# Minibinder variants against a Stage 0 sporulation protein A homolog

The target is a bacterial Stage 0 sporulation protein A homolog.

Target sequence: MYQIMIVEDDEVIASAMKNCLESWNYQVRLTKNFENVMGEFFRYSPDLVLLDITLPYLNGYHWCEEIRKVSKVPILFISSASDNMNIVMAMSMGADDFVTKPFDLTVLAAKIQAILRRSYDFSGKTEVLEYRGVRFFPAEGSVSFQEKKLELTKNEIKIMRILMEHPGEIVERDMLMEYLWKTDSYVDENTLSVNVNRLRKKLESIGVKEFIHTKKGIGYRI

Starting binder sequence: SKNPTKEEIKAALIQKALDAYILTTMGAQELYDDGIITEDEKKFLREEAADIFQEQKDRVDAL

Co-folded model of the target and the binder:
């Protein structure tokens, strides 16, 4: 059973998240001492940390930095619209993802599931991401839908991975380009568009239609 | 899919109550930051929002 530590000072929000995540069979620990988050972190040894940016005493950016000095534990930020959080900013600070208030509890749970699976699910089982009946197998580079299967190229795997990690959210072109370049060299904007279009056509070939949506001038969303 | 289950309906109602709570408390914070309300008035609005959320949750749990 995975243990999730929630660092959120609003008790209504924290309790709602706890109730939701417990229904997914997670063990949930709520932070009570916001002056000593690291003490609670060491005590509970969580498998994932939900970390609100706005906290009393020291903010969530501070605690993310402190945790990263000693741990690679997955961190998911909880931000407000006024924080102007984006995925590039979150990753540069050492976090793995974020949600923005107000947020959908089912989306939160899905993001946590995806993060935990890719971080810890290597005990003889292949990592799988699933959204709208589409199953993606990053290790083998394949996708399945309704018993049909296809193989992806290296760049298609990277694109599919980041899209599947952000279900229902716009992934900006700059984020896609940065992710592709960090993990492999020599992908430009023309190459990105070609690979997204190729991925879209491959998905259509196994009956997956309208899965990848282009947000013109901005990016892509599933 | 098709018709939502009772559990899906309950989850949607809780989500709606949580959204309302978050928007209310964010609004109270903005009014406080802008100097329109006092810290005590902000605290009252937040406590009222929490009471409303708990009442809505209790009703959903009783379904």
């Amino acid at each position: 059973m995975y243990q999730i530590m929630i660092v959120e000072d609003d008790e209504v929000i924290a309790s709602a998240m706890k109730n939701c995540l417990e229904s997914w069979n997670y063990q949930v620990r709520l932070t009570k001492n916001f002056e000593n988050v690291m003490g609670e972190f060491f005590r509970y040894s969580p498998d994932l940390v939900l970390l609100d940016i706005t906290l009393p005493y020291l903010n969530g950016y501070h605690w993310c930095e402190e945790i990263r000095k000693v741990s690679k534990v997955p961190i998911l930020f909880i931000s407000s619209a006024s924080d102007n959080m984006n995925i590039v900013m979150a990753m540069s600070m050492g976090a793995d993802d974020f949600v923005t208030k107000p947020f959908d509890l089912t989306v939160l749970a899905a993001k946590i599931q995806a993060i935990l699976r890719r971080s810890y699910d290597f005990s003889g089982k292949t990592e799988v991401l699933e959204y709208r009946g589409v199953r993606f197998f990053p290790a083998e580079g394949s996708v399945s839908f309704q018993e049909k299967k296809l193989e992806l190229t290296k760049n298609e795997i990277k694109i599919m991975r980041i899209l599947m990690e952000h279900p229902g959210e716009i992934v900006e072109r700059d984020m896609l380009m940065e992710y592709l370049w960090k993990t492999d060299s020599y992908v430009d904007e023309n190459t990105l568009s070609v690979n997204v279009n190729r991925l879209r056509k491959k998905l259509e070939s196994i009956g997956v239609k309208e899965f990848i949506h282009t947000k013109k001038g901005i990016g892509y969303r599933i | 899919s098709k018709n939502p289950t009772k559990e899906e309906i309950k989850a949607a109602l809780i989500q709606k109550a949580l959204d309302a709570y978050i928007l209310t408390t964010m609004g109270a914070q903005e009014l406080y930051d802008d100097g329109i309300i006092t810290e005590d008035e902000k605290k009252f609005l937040r406590e009222e929002a929490a009471d409303i959320f708990q009442e809505q949750k209790d009703r959903v749990d009783a379904l």

All structures and outcomes described here come from computation, and none has been measured in an experiment.

1. The first candidate combines Q15M, I22Q and L23F in the binder's first helix, and it comes out behind the starting design in the prediction. In the starting design, Q15 hydrogen-bonds to the backbone of target F103 and L105 and rests against D104. Binder I22 lies against target I13 and P102, and binder L23 also meets that proline. The model cannot place the variant with confidence. Losing the amide at 15 or adding polarity at 22 could be responsible, but the effects cannot be separated. The starting design stays.

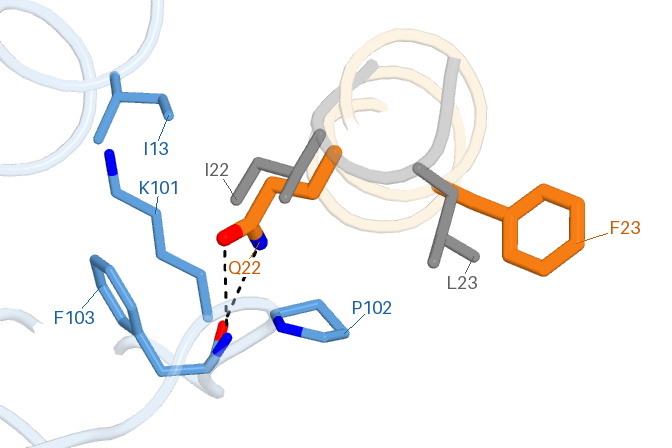
Binder substitutions I22Q and L23F beside target I13, K101, P102 and F103, with old side chains in gray, new ones in orange and target residues in blue. Here and below, any dashes link polar atoms that lie close in one sampled model; the text goes by what most predictions agree on, which may be fewer bonds.

2. F53D, in the binder's second helix, is predicted to be severely damaging and is dropped. The phenylalanine covers V12 on a target helix, whereas the aspartate variant has no reliable binding position. The likely problem is that a short, charged side chain makes a poor partner for a nonpolar valine.

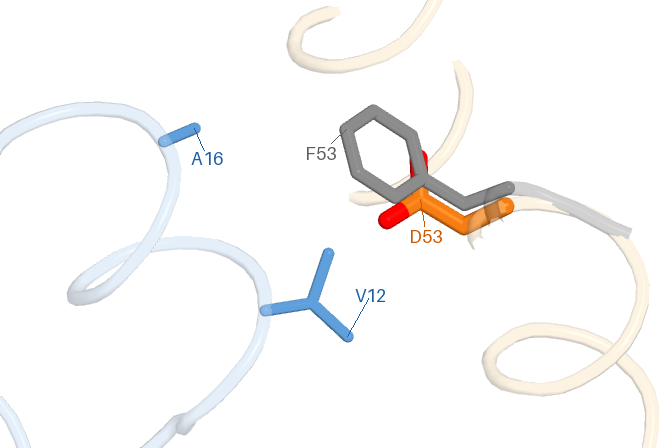
F53D overlaid on the earlier design's pose, with target V12 and A16.

3. With Q54W, one position further along, the design is predicted to bind better. The glutamine has no lasting contact with the target, while the tryptophan lies against target V12 and S15. Its broad ring probably extends the nonpolar patch formed by neighboring binder F53. This candidate becomes the best design so far, and W54 is carried forward.

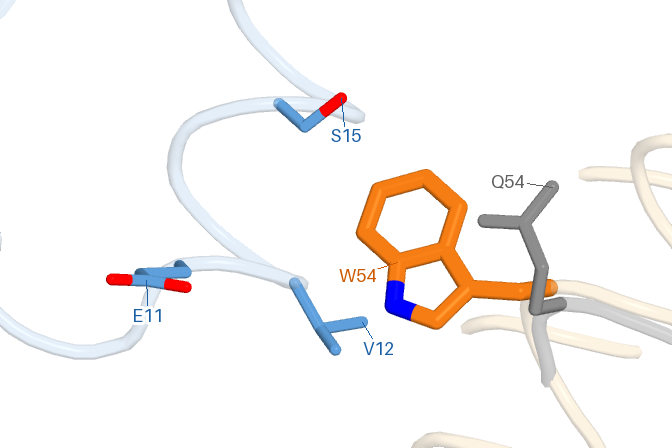
Q54W next to target E11, V12 and S15.

4. L18Y, in the first helix, makes the design far less likely to bind, by the model. The leucine nestles among target I13, A16 and L105, all nonpolar helix residues. No convincing complex emerges with tyrosine, which suggests that its longer, rigid ring and hydroxyl do not suit this spot. L18 is kept.

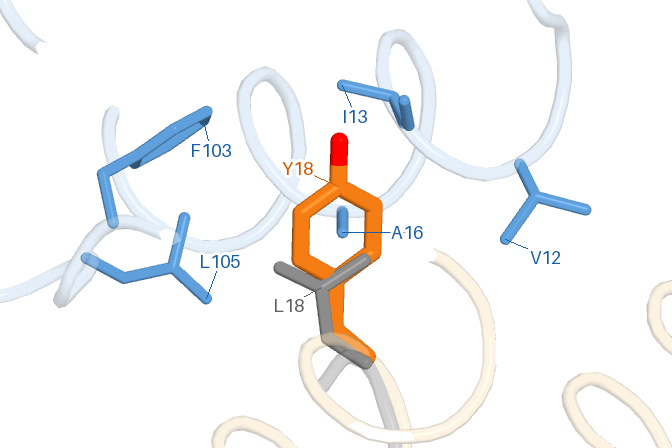
L18Y superimposed on the earlier pose, among target V12, I13, A16, F103 and L105.

5. K16P, M26Q and K57V together are predicted to bind worse than the best design so far, and none is retained. Binder position 16 has no steady contact before or after. Position 26 trades a faint touch on target P102 for one on K101, and position 57 loses its slight contact with target N19. The binder also shifts, bringing its E7 against target S23. Proline may disturb the first helix right beside Q15, although this candidate does not isolate that effect.

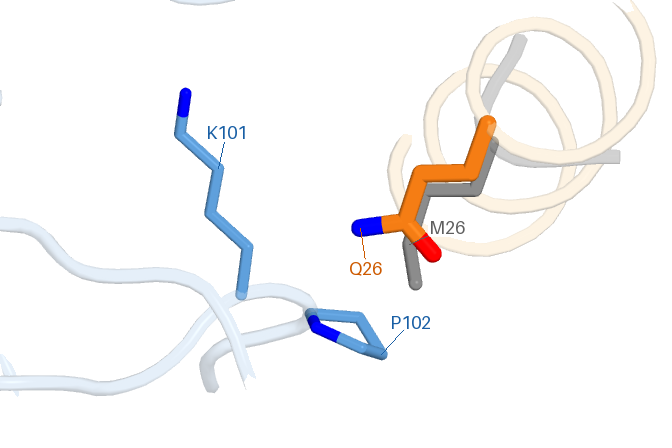
M26Q with target K101 and P102.

6. K57T, in the second helix, is predicted to be tolerated, leaving the design about level. The lysine only grazes target N19, and the threonine makes no persistent contact, so there seems to be little to lose here. The best design so far keeps K57.

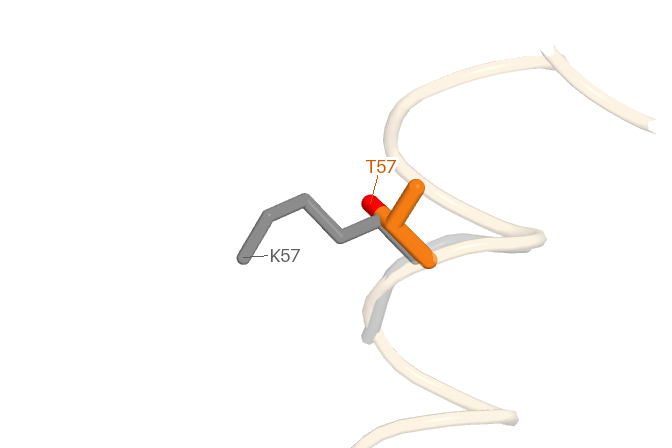
K57T with the old binder laid onto the new pose, and no target residue near enough to draw.

7. A candidate carrying Q15R, M26R and A50L comes out far behind in the prediction and is set aside. Binder M26 and A50 only brush target P102 and V12, respectively, in the best design so far, whereas Q15 supplies the hydrogen bonds to the target backbone. The variant's placement is uncertain. Losing Q15 is a plausible cause, but the added charge at 26 or bulk at 50 could also matter.

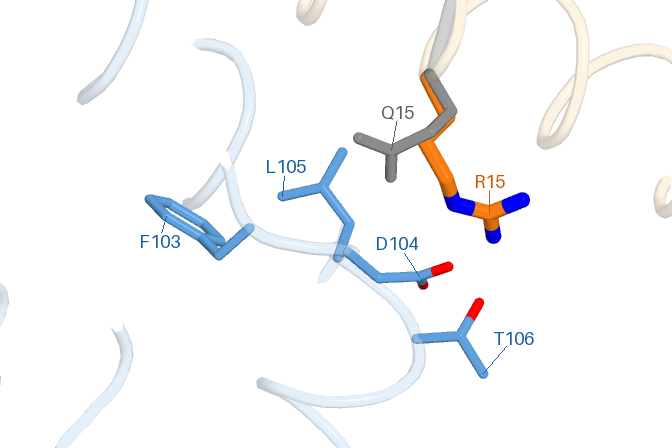
Q15R overlaid on the earlier pose, beside target F103, D104, L105 and T106.

8. Q15R appears again, now with L23V and M26L, and predicted binding is much worse. Binder L23 and M26 sit at the fringe of target P102, and both replacements remain nonpolar. The model finds no dependable arrangement for the complex. Arginine might look like a partner for target D104, but glutamine's hydrogen bonds go to the backbone, and a longer, charged side chain may be unable to reproduce them. That remains an inference, since Q15R has not been tested alone. Nothing is carried forward.

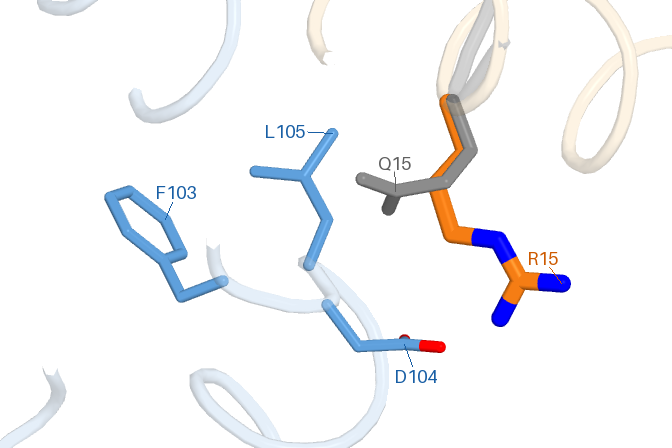
Q15R placed on the earlier pose, with target F103, D104 and L105.

9. On its own, Q15H is predicted to be highly damaging. The histidine variant cannot be confidently positioned, and this time the loss traces to binder position 15 alone. Histidine can form hydrogen bonds, but its ring probably lacks the reach and geometry that let glutamine's amide meet the backbone of target F103 and L105. Q15 stays.

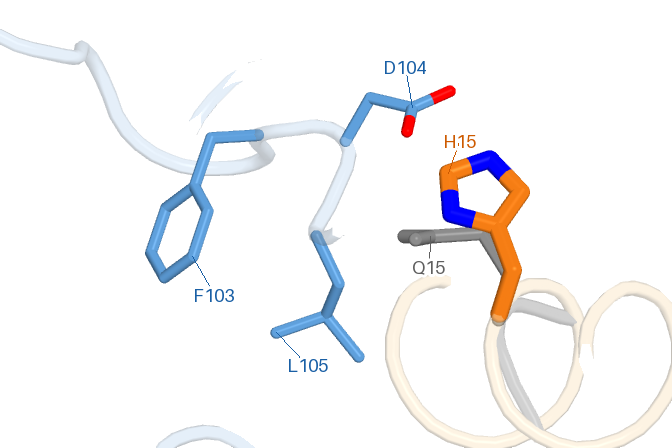
Q15H superimposed on the earlier pose, near target F103, D104 and L105.

10. Combining Q15W, Y21V and L23R leaves the design far less likely to bind, by the model, so all three are discarded. Besides the glutamine, this candidate removes binder Y21, which hydrogen-bonds to target D10 and lies across D10, V12 and I13. Valine has neither the hydroxyl nor the reach for that job, and arginine at 23 brings a charge near target P102. With no trustworthy structure and several substitutions at once, the blame cannot be divided.

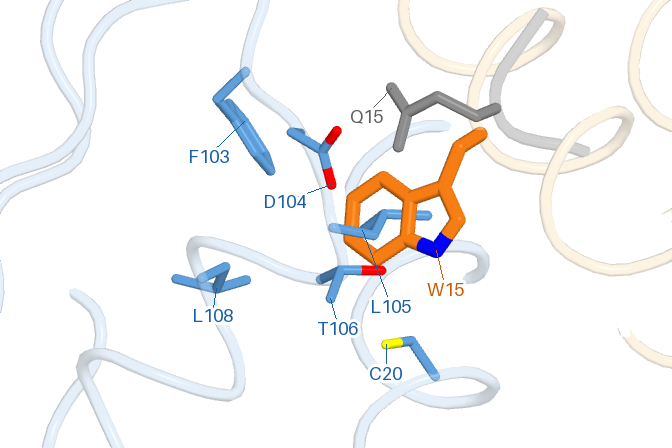
Q15W overlaid on the earlier pose, with target C20, F103, D104, L105, T106 and L108.

11. I22H, in the first helix, falls far behind the best design so far in the prediction and is not kept. The isoleucine bridges target I13 and the loop residue P102, while the histidine variant has no well-defined binding mode. A polar ring probably pays a price for shedding water against these hydrocarbon side chains.

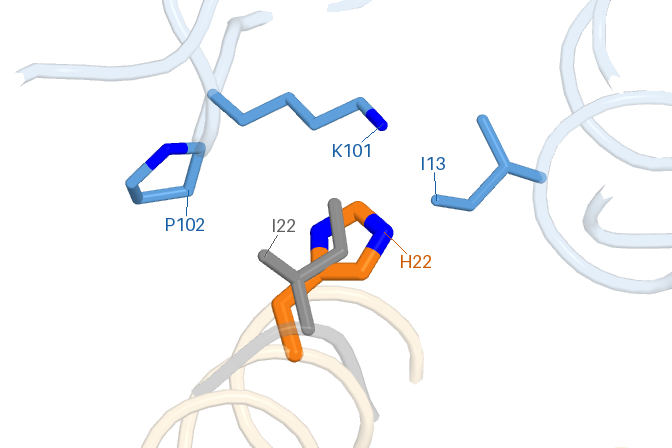
I22H placed on the earlier pose, beside target I13, K101 and P102.

12. K57Y leaves predicted binding about the same. The tyrosine forms a hydrogen bond with target N19, which the lysine hardly reaches, but binder L18 loses its contact with target I13. The two changes may offset each other, or a hydrogen bond at the edge of the site may be worth little in competition with water. K57 remains.

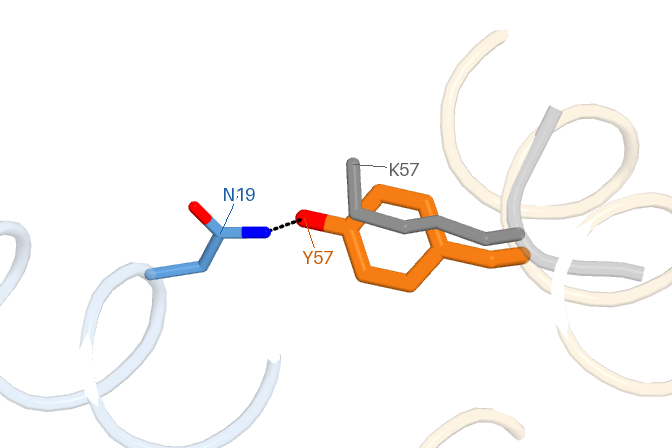
K57Y next to target N19.

13. The I22F candidate comes out ahead in the prediction. Phenylalanine keeps the contacts with target I13 and P102 and also reaches K101 and F103. Elsewhere, binder M26 settles against target P102 and binder W54 against target E11, while binder L18 loses touch with target I13. Set beside I22H, this suggests that there is room for a ring at 22, provided it is nonpolar. The best design so far now carries F22 and W54.

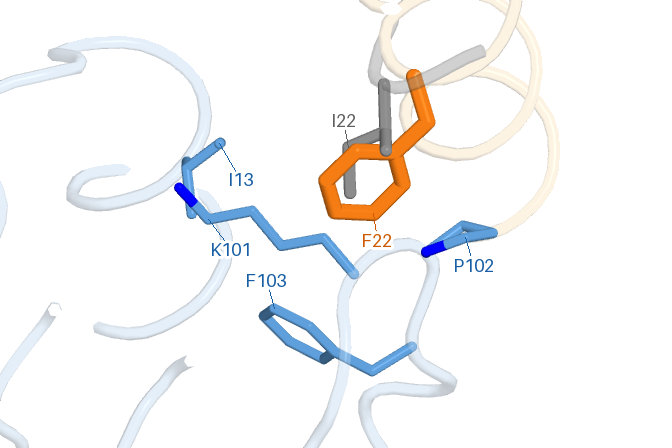
I22F with the old binder laid onto the new pose, among target I13, K101, P102 and F103.

14. For L18D, the model predicts much worse binding. In the best design so far, the leucine still sits against target A16 and L105, and the aspartate variant yields no credible complex. Burying a charge there is probably costly. Together with L18Y, this points to a preference for a medium-sized nonpolar side chain, and L18 is retained.

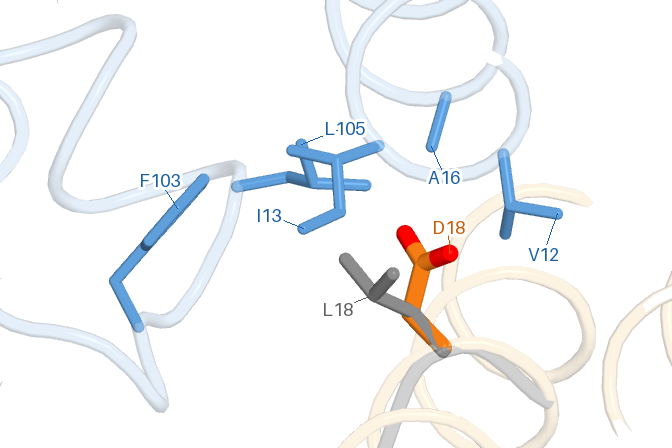
L18D overlaid on the earlier pose, with target V12, I13, A16, F103 and L105.

15. D19T, F22I and I52T are predicted to be advantageous as a set, and all are kept. Binder T19 rests on target P102, where the aspartate had no stable contact, while position 52 has none before or after. Returning to isoleucine at 22 gives up target K101 and F103 but keeps I13 and P102. Binder L18 regains target I13 and binder L23 closes onto target P102, as binder M26 and W54 lose target P102 and E11, respectively. An uncharged threonine may suit the proline's surroundings better than aspartate, but no single substitution can be credited, and the result does not show that isoleucine beats phenylalanine.

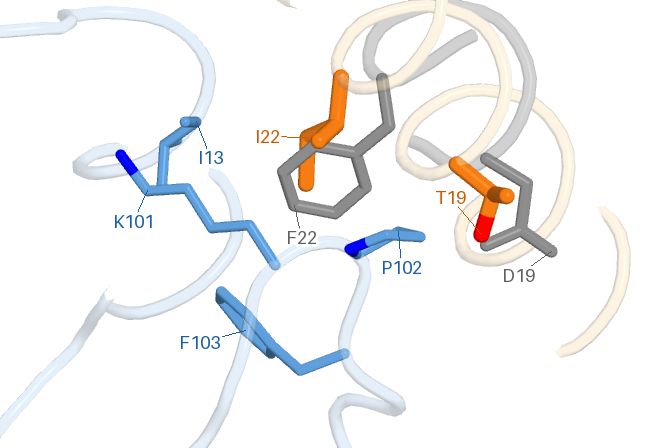
F22I and D19T beside target I13, K101, P102 and F103.

Candidate 15 is the best overall. It differs from the start by D19T, I52T and Q54W, has a confidently modelled interface, and is predicted to bind far better than the starting design.

Final binder sequence: SKNPTKEEIKAALIQKALTAYILTTMGAQELYDDGIITEDEKKFLREEAADTFWEQKDRVDAL

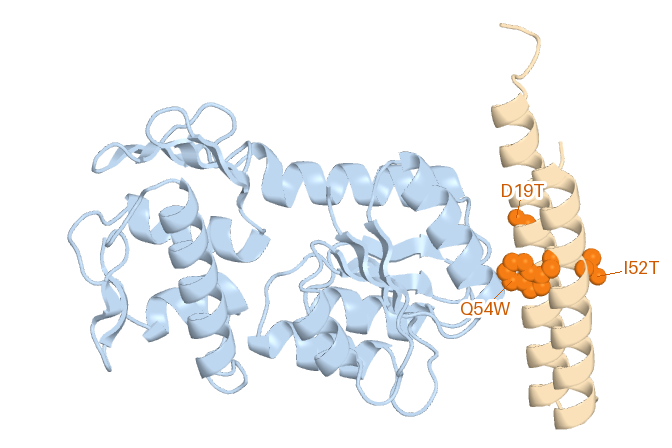
The whole final complex, with the target in pale blue, the binder in pale orange and the side chains that differ from the start as orange spheres.

Against this target, the predictions favor a nonpolar center flanked by well-placed polar contacts. On the binder's first helix, that means glutamine at 15 for the backbone of target F103 and L105, leucine at 18 for target I13, A16 and L105, and isoleucine or phenylalanine at 22 for target I13 and P102. On the second helix, aromatic F53 and W54 cover target V12, with the tryptophan extending to S15.

Other positions contribute to the modelled interface without having been tested individually. Binder Y21 hydrogen-bonds to target D10 and covers V12 and I13, and binder R46 forms a salt bridge with the same aspartate. Binder T19 and L23 meet target P102, and binder M26 lies against target K101.

The predictions argue against replacing Q15, placing aspartate at 18 or 53, enlarging 18 to tyrosine, or putting histidine at 22. Proline within the first helix also deserves caution, though that evidence comes from a combined candidate. Position 57 accepts threonine or tyrosine with no clear predicted gain.